# Antibody Fv design against a Micromonospora anti-sigma factor antagonist

Target, an anti-sigma factor antagonist from Micromonospora: MIPIPTWQHHVRVEHDRSVLTLSGEIDVNAAARLLDLLTATINTAELVEVDVHAVEFIDSTVISALITARNTATAVGRRLVLVNATGRVRRILQITGVLDSLLPGSS

Starting Fv, with each chain numbered sequentially: VH: QVQLVQSGAEVKKPGSSVKVSCKASGGSFSNLVIHWVRQAPGQGLEWIGRIFVLLDITNYNQKFKGRATITADKSTSTAYMELSSLRSEDTAVYYCARIDPSDADYFDYWGQGTLVTVSS VL: QIQLTQSPSSLSASVGDRVTITCSASSSVEYIYWYQQKPGKAPKAWIYYASKLVSGVPSRFSGSGSGTDYTLTISSLQPEDFATYYCQQSDSTPVTFGGGTKVEIK

Backbone model:
Amino acid sequence: MIPIPTWQHHVRVEHDRSVLTLSGEIDVNAAARLLDLLTATINTAELVEVDVHAVEFIDSTVISALITARNTATAVGRRLVLVNATGRVRRILQITGVLDSLLPGSS
Amino acid sequence: QVQLVQSGAEVKKPGSSVKVSCKASGGSFSNLVIHWVRQAPGQGLEWIGRIFVLLDITNYNQKFKGRATITADKSTSTAYMELSSLRSEDTAVYYCARIDPSDADYFDYWGQGTLVTVSS
Amino acid sequence: QIQLTQSPSSLSASVGDRVTITCSASSSVEYIYWYQQKPGKAPKAWIYYASKLVSGVPSRFSGSGSGTDYTLTISSLQPEDFATYYCQQSDSTPVTFGGGTKVEIK
Repeated sequence: MIPIPTWQHHVRVEHDRSVLTLSGEIDVNAAARLLDLLTATINTAELVEVDVHAVEFIDSTVISALITARNTATAVGRRLVLVNATGRVRRILQITGVLDSLLPGSS
Repeated sequence: QVQLVQSGAEVKKPGSSVKVSCKASGGSFSNLVIHWVRQAPGQGLEWIGRIFVLLDITNYNQKFKGRATITADKSTSTAYMELSSLRSEDTAVYYCARIDPSDADYFDYWGQGTLVTVSS
Repeated sequence: QIQLTQSPSSLSASVGDRVTITCSASSSVEYIYWYQQKPGKAPKAWIYYASKLVSGVPSRFSGSGSGTDYTLTISSLQPEDFATYYCQQSDSTPVTFGGGTKVEIK
């Protein structure tokens, strides 16, 4: 029996950015795949927006993947930002202290 | 069993420093966010700051910036809070409290508290 | 900084009484959390997301509210409920607590 995935992604490439939309519950089992996906998406545009409005769960390893990807983007002169963080995901990002570093417009 | 065990009570002179420890057990220390909160005698709760252990990211209440230093040692599963330039108004019980994002986004476990008394 | 104002600061009540505690935020917050603290002990998480009870909290406790105005209610006060209750927000840094409401035996 093939298990149903707990999370999904969709990439939309636009002329001035790529939008990576994530959904579902993302945990330690997904962290390596998520990091690979984020890294690959950085190569598609100078700005990557990671849209998390439909994400229901993240843990510390997923947060680490997001920060690692953001740092990777910065290292190559590109940007990766989080958009539409709400609810529990936003609260987790706030209480871990990383929300401001992932938001758009931070310098 | 999840548990936070803090170092013992301390008596300090004004102008000195104190370092309180918080040893975590019963979970994955690297995943934790350790917060420090103090309570002066007969008073309410005041947030000092936090450390996201996995990434070594700290945030401080601006009131304590420059005096408070929060660190973590993964090898001993222990977080520390150091407060310098102590004054009598720093007399309080100092608590550590944890958040594990996989469990909850509120302080579900607290240390027993460490009384720090600052007197001449 | 978001300030939380609790009211009343203290109250005296009898076993069986209905008790209501308020928490007002200086700006809108998504959720308020409540903690119970007994003398000499660390706080315990009590209510999360404004209205959900932490596991093991008796059903006589309830929470409600949104925006800036939140309440904790005890429908029928029991001897073990005499404690200080704190509201807390994490919507912005710094994390802040209300000043506390001490519930005492009348």

All structures and binding outcomes described here are computed predictions, not measurements.

## The heavy-chain loops and the rim of the site

Mutant 1 combines heavy D103A and A104I in CDR-H3. Both original residues graze target Arg88, and Ala104 also brushes target Ile92. The pair is predicted to be harmful, so the starting design remains the incumbent. Heavy Ile104 finds no stable partner, while heavy Pro101 trades target Asp59 and Ile92 for Thr96, suggesting an unhelpful shift of the loop.

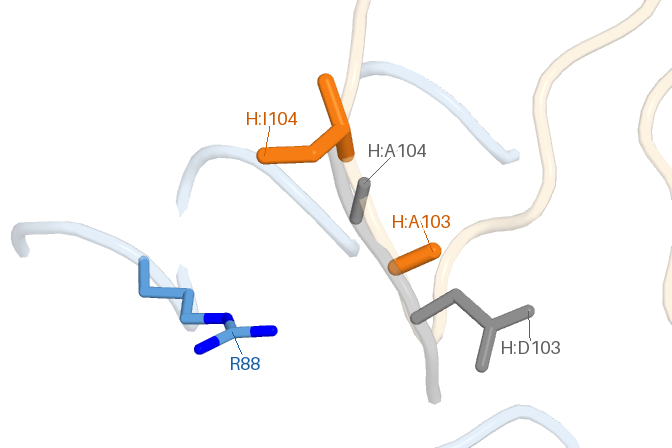
Heavy D103A and A104I near target Arg88, with old side chains in gray, new ones in orange and target residues in blue. Dashes in these pictures mark polar contacts in a single prediction; the discussion ignores those that don't recur across predictions.

Mutant 2 carries heavy S30N and L54I. Ser30 has no lasting contact, and Leu54 rests against target Ser60. The modelled interface improves, making this the incumbent. Heavy Ile54 reaches target Ser60, Thr61 and Ser64, while heavy Asn30 stays unengaged. Isoleucine's branching may suit this helical surface, though neither substitution is tested alone.

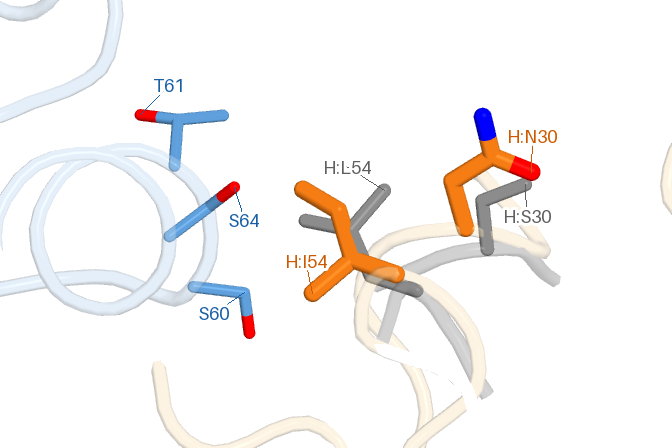
Heavy L54I and S30N with target Ser60, Thr61 and Ser64.

Mutant 3 makes heavy D103S, at a residue now without a steady partner. It is predicted to be harmless but no gain, and is not kept. Serine is equally unengaged, so the charge here probably matters little.

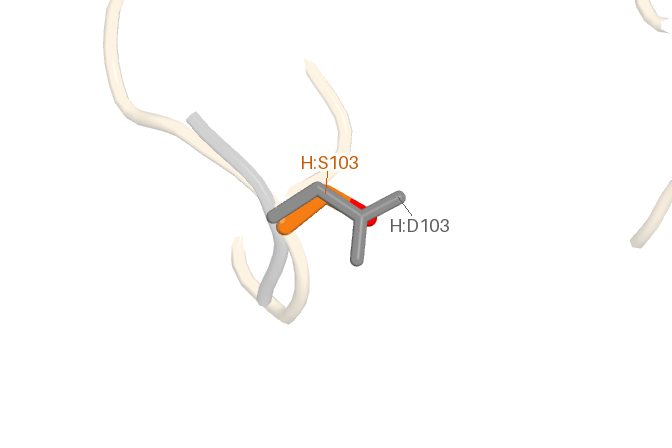
Heavy D103S, with no target residue close enough to draw.

Mutant 4 pairs heavy I54P with light E30D. The isoleucine covers target Ser60, Thr61 and Ser64, whereas the glutamate holds no steady contact. The calculation disfavors the pair. Heavy Pro54 only skims target Ser60 and Ser64, and light Asp30 just reaches target Arg90. Lost packing against the helix is a plausible cause.

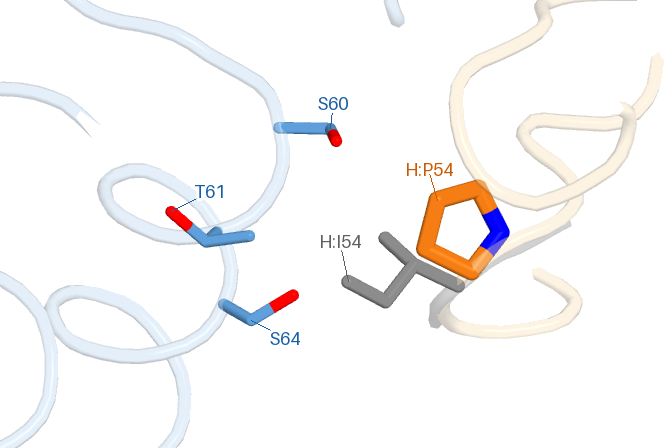
Heavy I54P beside target Ser60, Thr61 and Ser64.

## The surface between target Ser60 and Thr96

Mutant 5 introduces heavy P101F, where proline lies against target Ile92 and Thr96. This is predicted to diminish binding. The ring keeps both partners and adds target Asp59, Ser60, Ile63 and Ile95, but heavy Asn31 rearranges on target Ser60 and heavy Ile54 leaves target Ser64. Despite touching more, phenylalanine may crowd the neighboring loops.

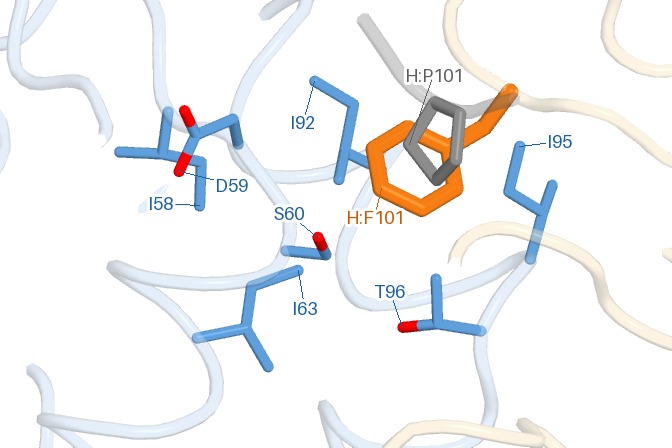
Heavy P101F among target Asp59, Ser60, Ile63, Ile92, Ile95 and Thr96.

Mutant 6 has heavy V33S and F52Q. Val33 contacts target Thr96, and Phe52 nestles among target Ser60, Ile63, Thr96 and Val98. The pair is strongly disfavored by the calculation. No reliable binding pose emerges, so contacts cannot be read. Making both hydrophobic residues polar may remove an anchor.

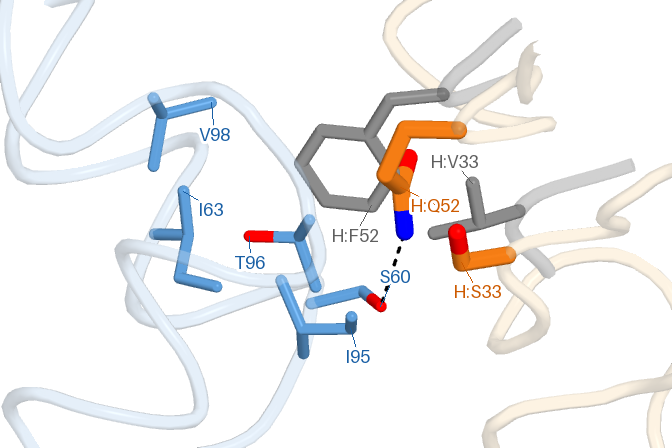
Heavy F52Q and V33S with target Ser60, Ile63, Ile95, Thr96 and Val98.

Mutant 7 brings heavy I57V and P101I. Ile57 grazes target Gly97 and Val98, while Pro101 sits on target Ile92 and Thr96. Together they are predicted to boost binding, and both enter the incumbent. Heavy Val57 settles onto target Gly97. Heavy Ile101 keeps proline's partners, adds target Asp59 and Ser60, and forms a backbone hydrogen bond to target Arg88. Heavy Asn30 and Asn31 also make new hydrogen bonds to target Ser60. Isoleucine may fill the space without a ring's bulk, although the valine could share the credit.

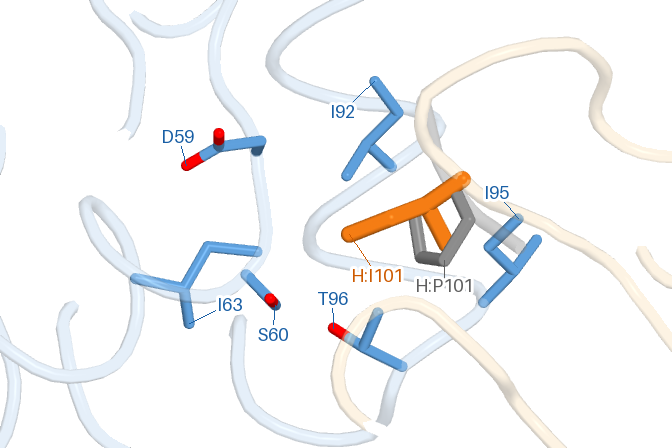
Heavy P101I among target Asp59, Ser60, Ile63, Ile92, Ile95 and Thr96.

Mutant 8 combines heavy N31L and F52Y. Asn31 hydrogen-bonds to the side chain and backbone of target Ser60, and Phe52 touches target Ser60, Ile63, Thr96 and Val98. The modelled interface deteriorates sharply. Leucine, whose side chain cannot hydrogen-bond, disengages, and tyrosine retains only target Thr96. Either loss could be responsible.

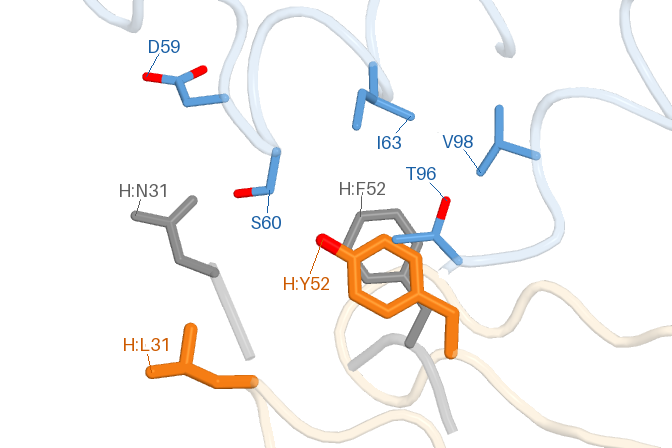
Heavy F52Y and N31L with target Asp59, Ser60, Ile63, Thr96 and Val98.

Mutant 9 applies heavy F52Y alone, starting from the same phenylalanine contacts. It is predicted to be very harmful even by itself. Tyrosine holds target Ile63 and Thr96, but heavy Asn30 and Asn31 lose their hydrogen bonds to target Ser60. The added hydroxyl probably fits poorly in this largely nonpolar site and displaces CDR-H1.

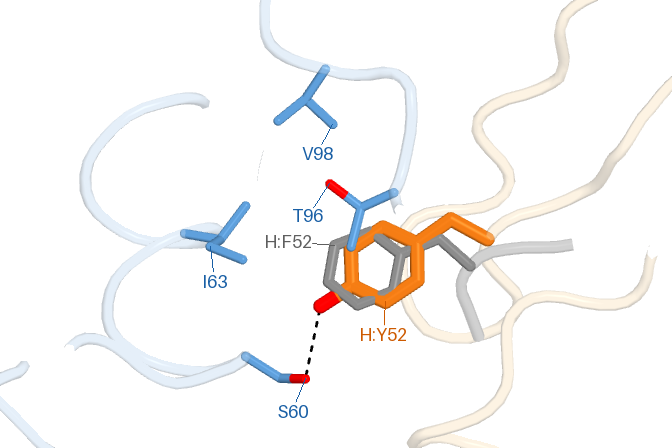
Heavy F52Y with target Ser60, Ile63, Thr96 and Val98.

Mutant 10 carries heavy N30K and D103G. Asn30 bonds through its backbone to target Ser60, and Asp103 brushes target Arg88. Predicted binding is essentially unchanged, and the incumbent stays. Both contacts survive, consistent with neither depending on the original side chain.

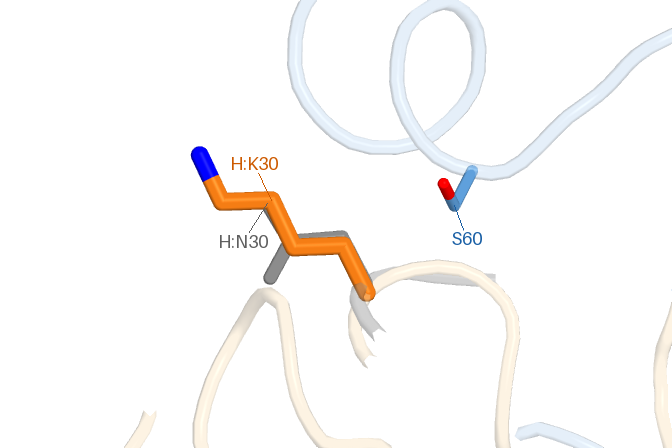
Heavy N30K beside target Ser60.

Mutant 11 makes heavy F52M, replacing the ring that meets target Ser60, Ile63, Thr96 and Val98. The substitution is predicted to diminish binding greatly. Methionine keeps all but Val98, while heavy Asn31 loses a hydrogen bond and heavy Val57 leaves target Gly97. These modest losses only partly explain the drop; the site may need phenylalanine's flat, rigid shape.

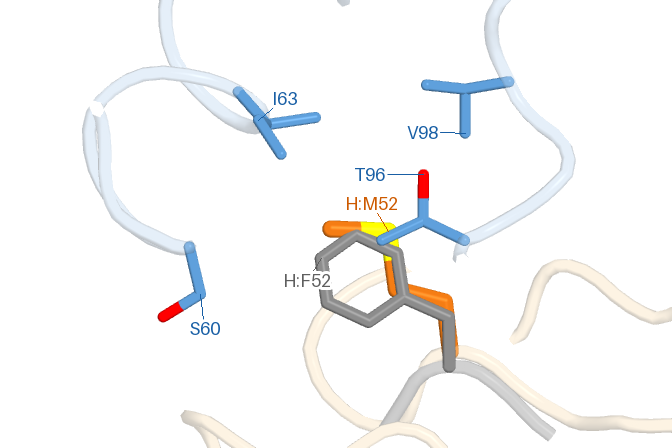
Heavy F52M with target Ser60, Ile63, Thr96 and Val98.

## The light-chain side and target Arg91

Mutant 12 joins heavy N31Y to light S90H. The asparagine hydrogen-bonds to target Ser60, and the serine lightly touches target Arg91 and Gln94. The calculation disfavors this combination. Light His90 meets target Ile95, and heavy Tyr31 lies on target Ser60 and Thr61, with a backbone bond to the former. The new packing may not repay the lost hydrogen bonds of heavy Asn30 and Asn31.

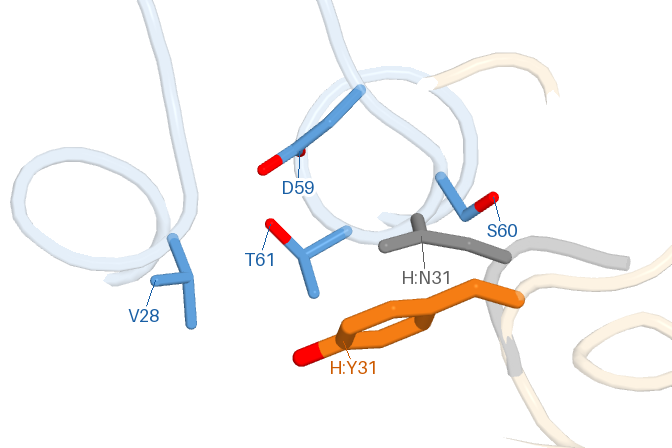
Heavy N31Y with target Val28, Asp59, Ser60 and Thr61.

Mutant 13 introduces light Y33K, where tyrosine hydrogen-bonds to target Arg91. The modelled interface fares about the same, and the substitution is not adopted. Lysine puts a positive charge near that arginine, which would usually be costly. A new hydrogen bond from light Ser90 to target Arg91 may compensate.

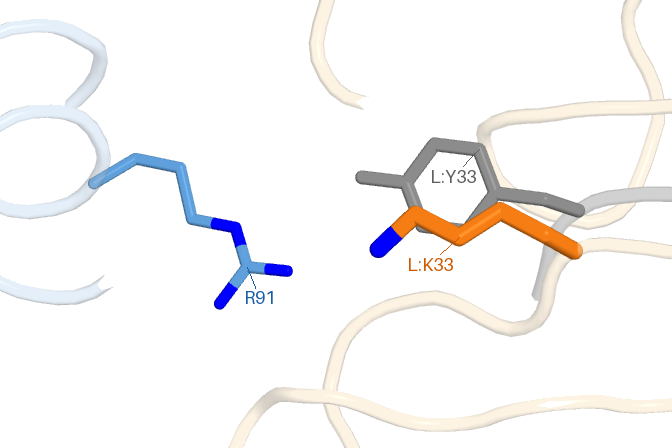
Light Y33K beside target Arg91.

## Around the target loops at Gly97 and Phe57

Mutant 14 makes heavy R50F. The arginine leans on target Ile95 and hydrogen-bonds to its backbone. The change is predicted to be helpful and joins the incumbent. Phenylalanine lies against target Thr96 and Gly97 instead. Glycine leaves the backbone accessible, and a flat ring may cover it without the cost of burying a charge.

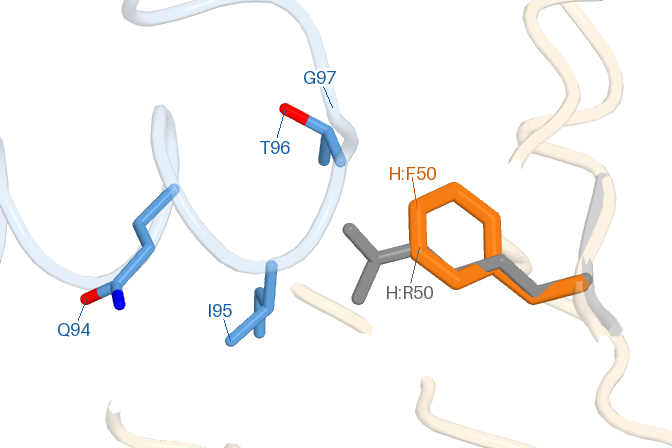
Heavy R50F with target Gln94, Ile95, Thr96 and Gly97.

Mutant 15 has heavy V33N and S102E. Val33 contacts target Thr96, and Ser102 contacts target Phe57. The modelled interface deteriorates. Heavy Asn33 only grazes target Ile95 and Thr96, and heavy Ile101 loses the latter. Heavy Glu102 keeps target Phe57 but approaches target Asp59. Both looser packing and repulsion between the acids may contribute.

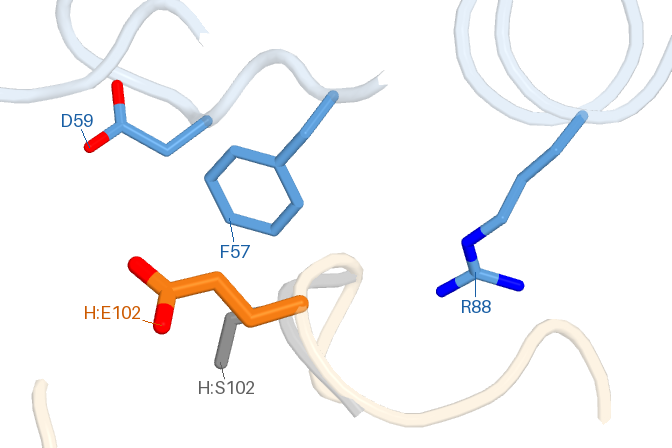
Heavy S102E with target Phe57, Asp59 and Arg88.

## The whole interface

The best design is mutant 14, which carries heavy S30N, R50F, L54I, I57V and P101I. Its interface is confidently modelled, and the calculation strongly favors it over the start.

Final sequence: VH: QVQLVQSGAEVKKPGSSVKVSCKASGGSFNNLVIHWVRQAPGQGLEWIGFIFVILDVTNYNQKFKGRATITADKSTSTAYMELSSLRSEDTAVYYCARIDISDADYFDYWGQGTLVTVSS VL: QIQLTQSPSSLSASVGDRVTITCSASSSVEYIYWYQQKPGKAPKAWIYYASKLVSGVPSRFSGSGSGTDYTLTISSLQPEDFATYYCQQSDSTPVTFGGGTKVEIK

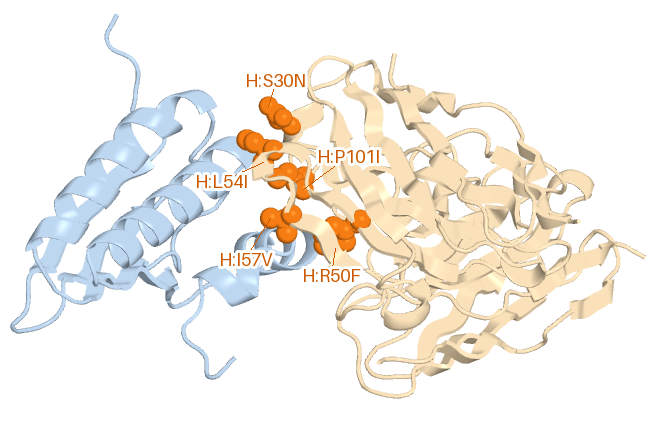
The final complex, with the target in pale blue, the binder in pale orange and side chains that differ from the start as orange spheres.

The predictions favor a closely fitted hydrophobic center on the heavy chain. Phe52, against target Ser60, Ile63 and Thr96, is the clearest requirement, and Phe50 suits target Thr96 and Gly97. Branched aliphatic residues are favored at heavy positions 33, 54, 57 and 101, though that evidence comes from paired substitutions.

Around this center, the favored design keeps polar contacts: heavy Asn31 and the backbone of heavy residue 30 bond to target Ser60, while heavy Asp105 and light Asp91 form salt bridges with target Arg91. Heavy positions 30 and 103 appear tolerant, and light position 33 accepts lysine.

The predictions argue against tyrosine or methionine at heavy 52 and phenylalanine at heavy 101. Less directly, they disfavor polar residues at heavy 33, glutamine at heavy 52, proline at heavy 54, replacing heavy Asn31, and placing an acid beside target Asp59.